How can a small protein grip a surface where charged side chains, exposed backbone and hydrophobic patches lie side by side? It has to cover the greasy parts while replacing the hydrogen bonds that polar groups lose when water leaves. This is the problem posed by a site of helices, loops and strands on a DUF1398 domain-containing protein from a Chitinophagaceae bacterium.

Target sequence: MQKLTSQQVREAEIRSSGQPFASYIKNLHQLGVDRYEVSLANGERKFTYSINQELVIPGNSTVRRHCSDVFELSAVAAAIARNKEGLTDYGKFLDEIAHAGVHTYTADVAGKQVIYNGKKVSEVYAEPIPSMDNE

Starting minibinder, 64 residues: GEYDENTIVVRVYKKDGKWIMKISEFGEEYEIEVPSREAAIKAIENPNSPAFFDMTVVAEIEPQ

Here is the predicted structure of the unmutated complex.
């Protein structure tokens, strides 16, 4: 039973810098990460590993991104498409999905998908993470 | 300390022929070997990287 550390996560991020998102997901999978959740408001990241163990990397304690209370599924899908096409950087992408009503997103490392959640339980949009063979 | 809790300090330097990124964040400090000085700079400045997004990054980078 190994504890996940902030250093290991940063190493995975740096190793995959400039590579497709799937490369980062592969690195996290090799560390035993099951999923991680990102809070859109402040960037806090919560990694779940070894079933129910958690590592929290804090977000910005004073900056808050506005997240709309109205979930607009078509706007979320469009923001994701624009980002996949290289039309937005990460900051612009987060702004767009937050304005479309996303409050958190979860990278399901084991299930190879990203799940975007609004404020209500029923407000969900999921996108598959392409396999490494396609990237 | 010298920096608030929303600041990540990154020092990039050459040690024993290898390029190192020393990262100080959230009360922790650790070193990561990187393949080159340029790789460290790209990781710090990458606008598409979630690694340092929403945080203030102070970088001290040793010249070549």
């Amino acid at each position: 039973m190994q504890k996940l550390t902030s250093q290991q996560v940063r190493e995975a991020e740096i190793r995959s810098s400039g590579q497709p998102f799937a490369s980062y997901i592969k690195n996290l999978h090799q560390l035993g990460v099951d999923r991680y959740e990102v809070s859109l408001a402040n960037g806090e990241r919560k990694f779940t590993y070894s079933i129910n163990q958690e590592l929290v990397i804090p977000g910005n304690s004073t900056v808050r991104r506005h997240c709309s209370d109205v979930f607009e599924l078509s706007a979320v899908a469009a923001a994701i498409a624009r980002n996949k096409e290289g039309l937005t950087d990460y900051g612009k992408f987060l702004d767009e999905i937050a304005h479309a009503g996303v409050h958190t997103y979860t990278a399901d490392v084991a299930g190879k998908q990203v799940i975007y959640n609004g404020k209500k339980v029923s407000e969900v949009y999921a996108e598959p993470i392409p396999s490494m063979d396609n990237e | 300390g010298e920096y608030d809790e929303n600041t990540i300090v990154v020092r990039v330097y050459k040690k024993d022929g290898k390029w190192i990124m020393k990262i100080s964040e959230f009360g922790e400090e650790y070193e990561i070997e990187v393949p080159s000085r340029e790789a460290a700079i790209k990781a710090i400045e990458n606008p598409n990287s979630p690694a340092f997004f929403d945080m203030t990054v102070v970088a001290e980078i040793e010249p070549q």

All structures and binding effects described here are computed, and none is measured. Each mutant is made from, and compared with, the best design so far, called the incumbent. Substitutions are always in the binder.

What does D54F do, given that this loop aspartate forms a salt bridge with target R65 and a backbone hydrogen bond to target N60?

Prediction: Predicted binding is improved, and D54F joins the incumbent. Phenylalanine keeps the backbone bond and lies against target N42, G43 and L94. Covering this patch probably repays more than the salt bridge did.

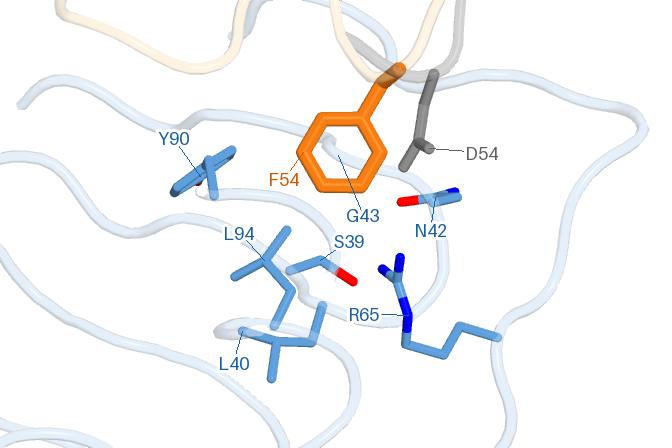
D54F, with the old side chain gray, the new one orange and target residues, including N42, R65 and L94, blue. Each close-up shows one of several predicted models, with close polar atoms joined by dashes; some don't hold up in repeat predictions, and the text doesn't count them.

Binder N6 hydrogen-bonds to target S61, including its backbone. What follows from N6L?

Prediction: A large predicted loss. Leucine only grazes the target's G59–T62 loop, and binder E5 loses its bond to target S61. Leucine is similar in size, so its inability to make side-chain hydrogen bonds is the likely cause.

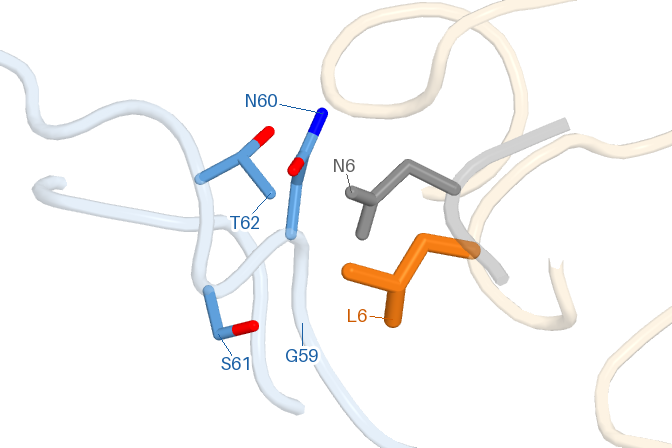
N6L beside target G59, N60, S61 and T62.

How does F26M fare, replacing a loop ring that rests on target I57 and P58?

Prediction: Predicted binding is reduced. Methionine reaches the same residues, but a flexible chain may cover them less effectively than a flat ring.

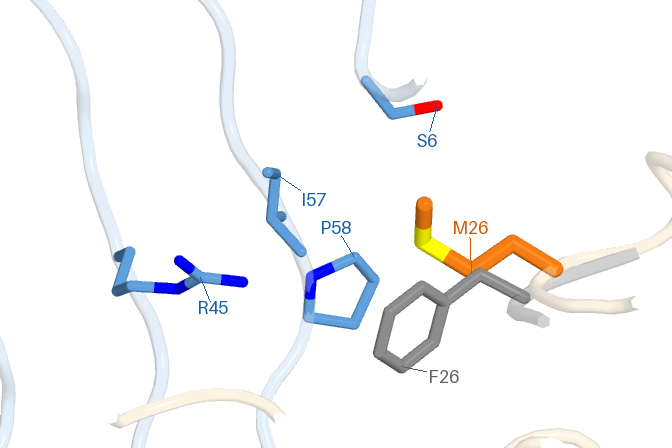
F26M near target I57 and P58.

Binder M55 leans on target N60. What is the effect of M55F?

Prediction: Predicted binding is essentially unchanged, so the incumbent stays. The ring touches target G59 as well as N60, apparently to little advantage.

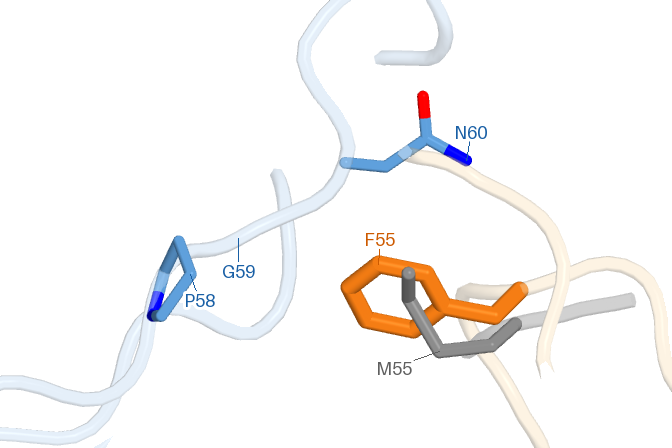
M55F beside target P58, G59 and N60.

What happens with E5K/M55I, where the glutamate hydrogen-bonds to target S61 and the methionine meets target N60?

Prediction: Predicted binding is greatly reduced. Isoleucine still meets target N60, but lysine scarcely reaches S61. The missing hydrogen bond may matter, though neither substitution is tested alone.

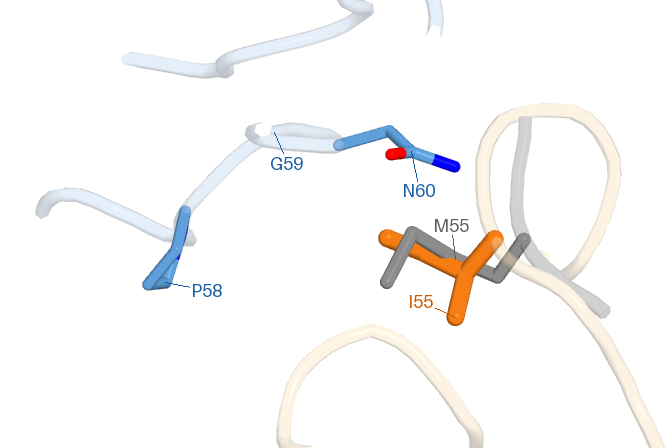
M55I beside target P58, G59 and N60.

Binder A51 skims target R10, E13 and R45; binder F53 covers target Y90, G91 and L94; binder M55 touches target N60. What comes of A51T/F53Y/M55A?

Prediction: A predicted loss. Threonine gains hydrogen bonds to target E13 and R45, but tyrosine leaves target L94 and alanine hardly reaches N60. The lost packing may outweigh the new bonds.

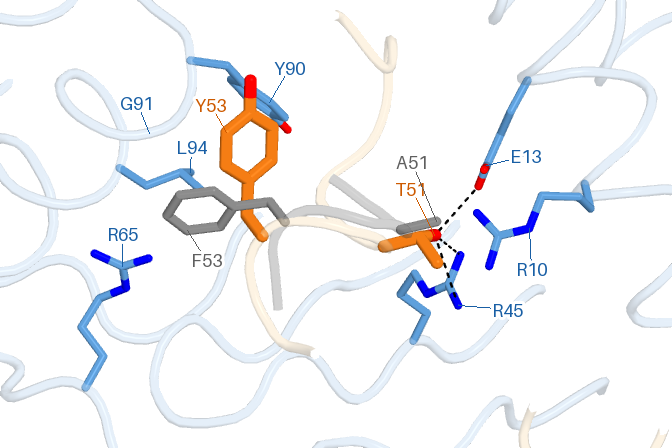
F53Y and A51T with target E13, R45, Y90 and L94.

What about F26Y/P50K/F54I? The old residues contact, respectively, target I57 and P58, target Y90, and target N42, G43 and L94.

Prediction: Predicted binding is reduced. Tyrosine bonds to target backbone, lysine adds target F21 and Y24, and isoleucine reaches target V63. Contacts with target I57 and L94 disappear, a possible cause, though no single substitution can be blamed.

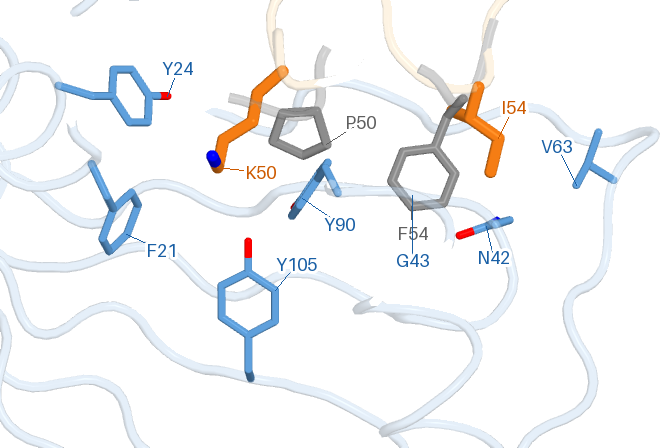
F54I and P50K with target F21, Y24, N42, V63 and Y90.

How does P50L alone affect the loop position that rests on target Y90?

Prediction: There is no appreciable predicted change. Leucine extends to target F21 and Y24, while binder S49 loses a hydrogen bond to target E13, so gains and losses may cancel.

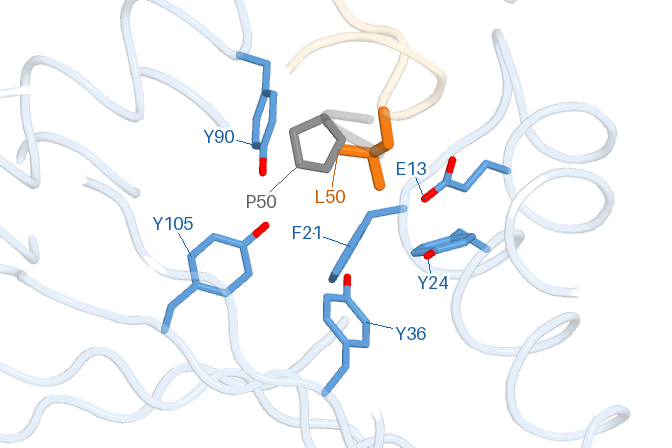
P50L near target F21, Y24 and Y90.

Binder S49 hydrogen-bonds to target E13, binder A51 makes only glancing contacts, and binder M55 meets target N60. What does S49A/A51L/M55F do?

Prediction: Predicted binding stays about level. Leucine settles against target V9, R10, E13 and R45, and phenylalanine adds target G59, perhaps offsetting the serine's lost bonds.

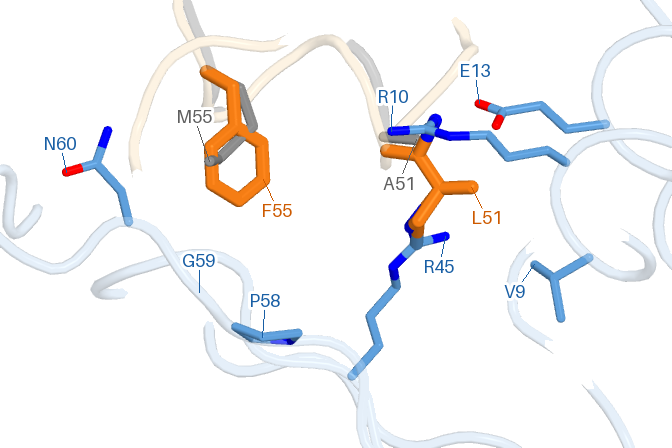
A51L and M55F with target R10, E13, R45, G59 and N60.

What results from E25N/F26L/A51E? Binder E25, on a strand, forms a salt bridge with target R10, binder F26 covers target I57 and P58, and binder A51 lies near target E13.

Prediction: A large predicted loss. The binder cannot be placed reliably, so its new contacts are unknown. Removing the salt bridge, losing the ring and putting an acid near target E13 are all plausible costs.

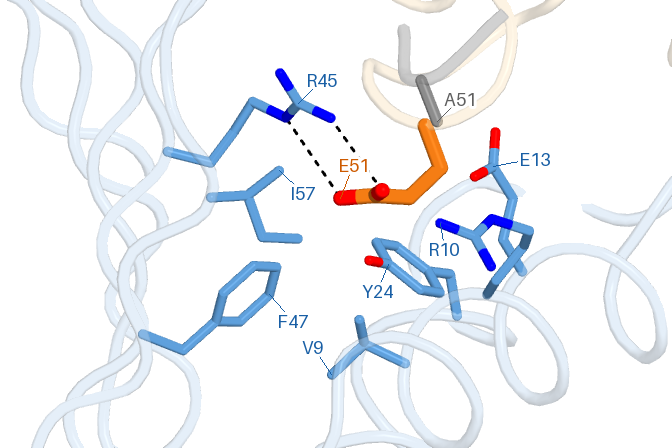
A51E with target R10, E13 and R45.

How does N6Q/F26L/F54I fare, altering the binder's partners for target S61, I57 and L94, respectively?

Prediction: Predicted binding is sharply reduced. Glutamine preserves the hydrogen bonds, but leucine gives up target I57 and isoleucine gives up target L94. Removing both rings may be responsible, although the longer amide could also carry a cost.

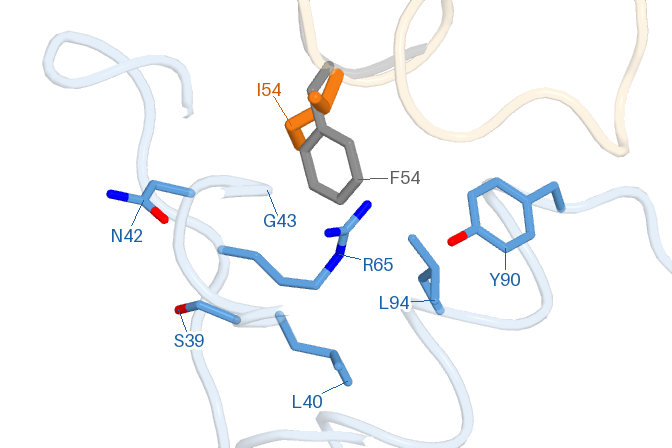
F54I near target N42, G43 and L94.

Binder E25 pairs with target R10, binder I32 lies against target R10 and E11, and binder S49 bonds to target E13. What follows from E25I/I32V/S49N?

Prediction: The predicted loss is large. The salt bridge vanishes, valine shifts to target I14 and R15, and asparagine bonds to target S17 and the E13 backbone. This suggests that the binder's strands slip along the target helix.

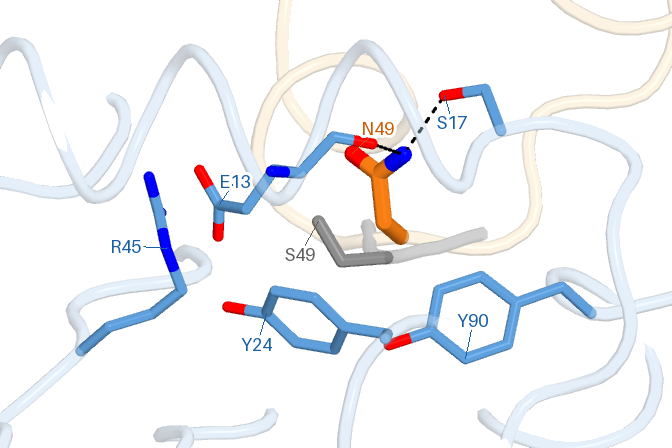
S49N near target E13, S17 and Y24.

What does A51L do by itself, where alanine only brushes target R10, E13 and R45?

Prediction: Predicted binding is about the same. Leucine gains packing and backbone hydrogen bonds with target R10 and E13, but binder I23 loses its contact with that arginine, possibly an even trade.

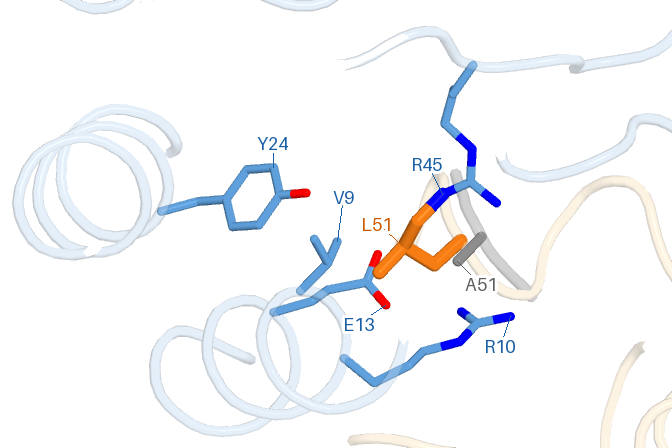
A51L near target R10, E13 and R45.

In the incumbent, loop residue N46 sits at the edge of target S17 and G18. What is the effect of N46T?

Prediction: Neither a gain nor a loss is predicted. Threonine makes no lasting contact, suggesting that this position contributes little here.

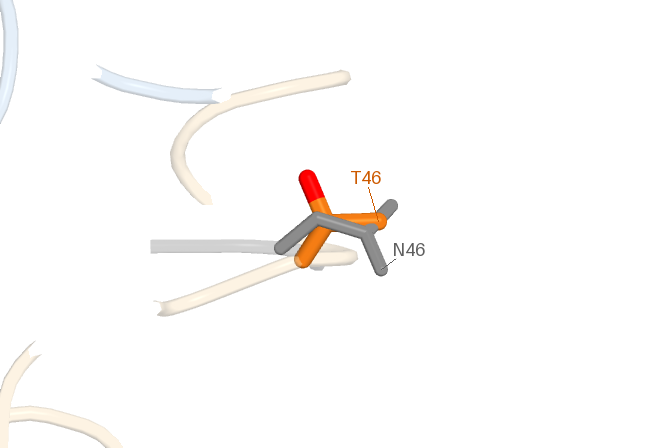
N46T, with no target residue close enough to draw.

What comes of I8A/S49N, given that the isoleucine grazes target R10 and the serine bonds to target E13?

Prediction: Predicted binding is effectively unchanged. Alanine has no stable contact, and asparagine bonds to target S17 instead, perhaps compensating. This tolerance points toward E25I or I32V as the source of the earlier large loss.

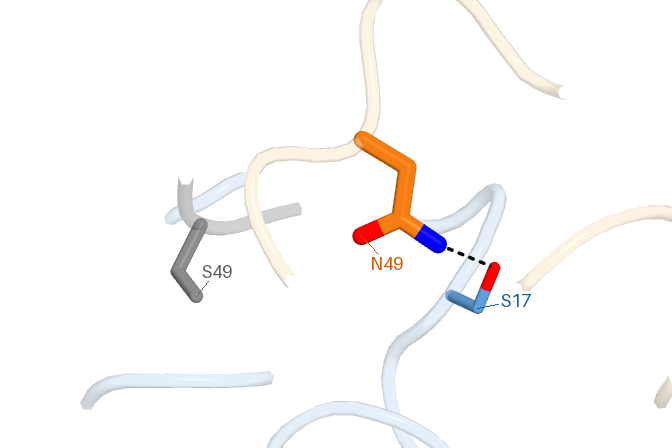
S49N near target S17, with the old binder laid onto the new pose.

Binder N6 bonds to target S61, and binder F54 spans target N42, G43 and L94. How does N6A/F54V fare?

Prediction: Predicted binding is greatly reduced. Alanine loses the hydrogen bonds, while valine keeps its backbone bond to target N60 but misses G43 and L94. Both changes plausibly contribute.

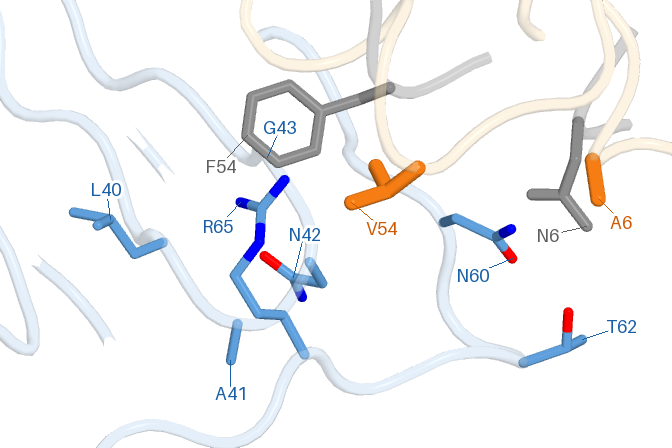
F54V and N6A with target N42, G43, N60 and T62.

What happens with F53P/M55F, where the phenylalanine covers target Y90, G91 and L94 and the methionine touches target N60?

Prediction: A predicted gain, and both substitutions are carried forward. Proline keeps the same partners, binder F55 adds target G59, and binder N48 bonds to the backbone of target Y90. Since M55F alone is neutral, proline probably helps, perhaps by stiffening the loop, though it may need its partner.

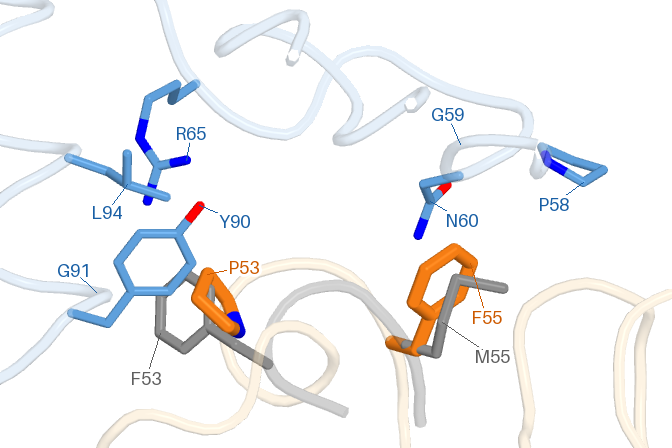
F53P and M55F with target G59, N60, Y90, G91 and L94.

In this new incumbent, M21 rests on target I14, while binder P35 and A51 have no persistent contact. What does M21T/P35K/A51L do?

Prediction: Predicted binding is improved, and all three substitutions are kept. Threonine only brushes target I14, leucine grazes target R10, and lysine finds no steady partner. Binder I32 now reaches target I14 and binder N46 bonds to target S17, but the contacts do not clearly explain the gain.

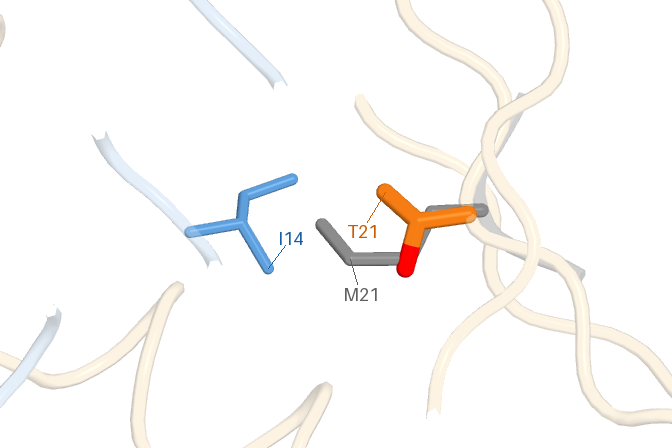
M21T beside target I14.

The best design carries M21T/P35K/A51L/F53P/D54F/M55F, with a confidently modelled interface and a large predicted gain over the start.

Final sequence: GEYDENTIVVRVYKKDGKWITKISEFGEEYEIEVKSREAAIKAIENPNSPLFPFFTVVAEIEPQ

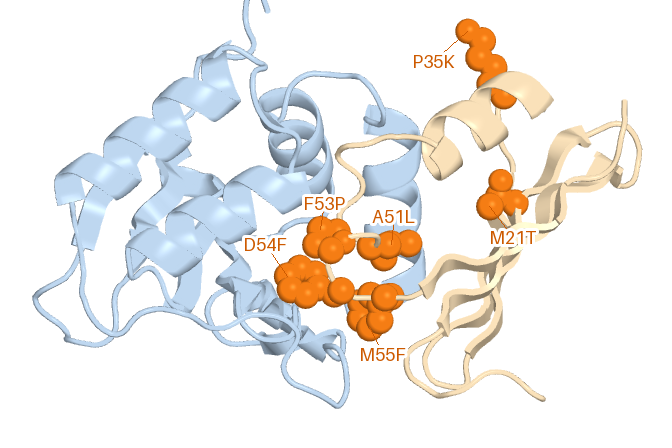
The final complex, with the target pale blue, the binder pale orange and side chains that differ from the start as orange spheres.

What does this target want from a binder? The predictions favor phenylalanine at binder position 54, over target N42, G43 and L94, flanked by proline at 53 and phenylalanine at 55. They favor another phenylalanine at 26, against target P58. The target loop around S61 appears to need polar partners, most clearly binder N6 and probably E5. Along the target helix, the models support keeping binder E25 paired with target R10 and a hydrophobic I32 beside it, though that evidence comes from combined substitutions.

Binder positions 46, 49, 50 and 51 tolerate some variation, but extra contacts there do not by themselves bring a predicted gain. The changes to avoid are those that accompany predicted losses: removing the hydrogen bonds to target S61, breaking the salt bridge to target R10, or replacing the rings at binder positions 26 and 54 with aliphatic side chains.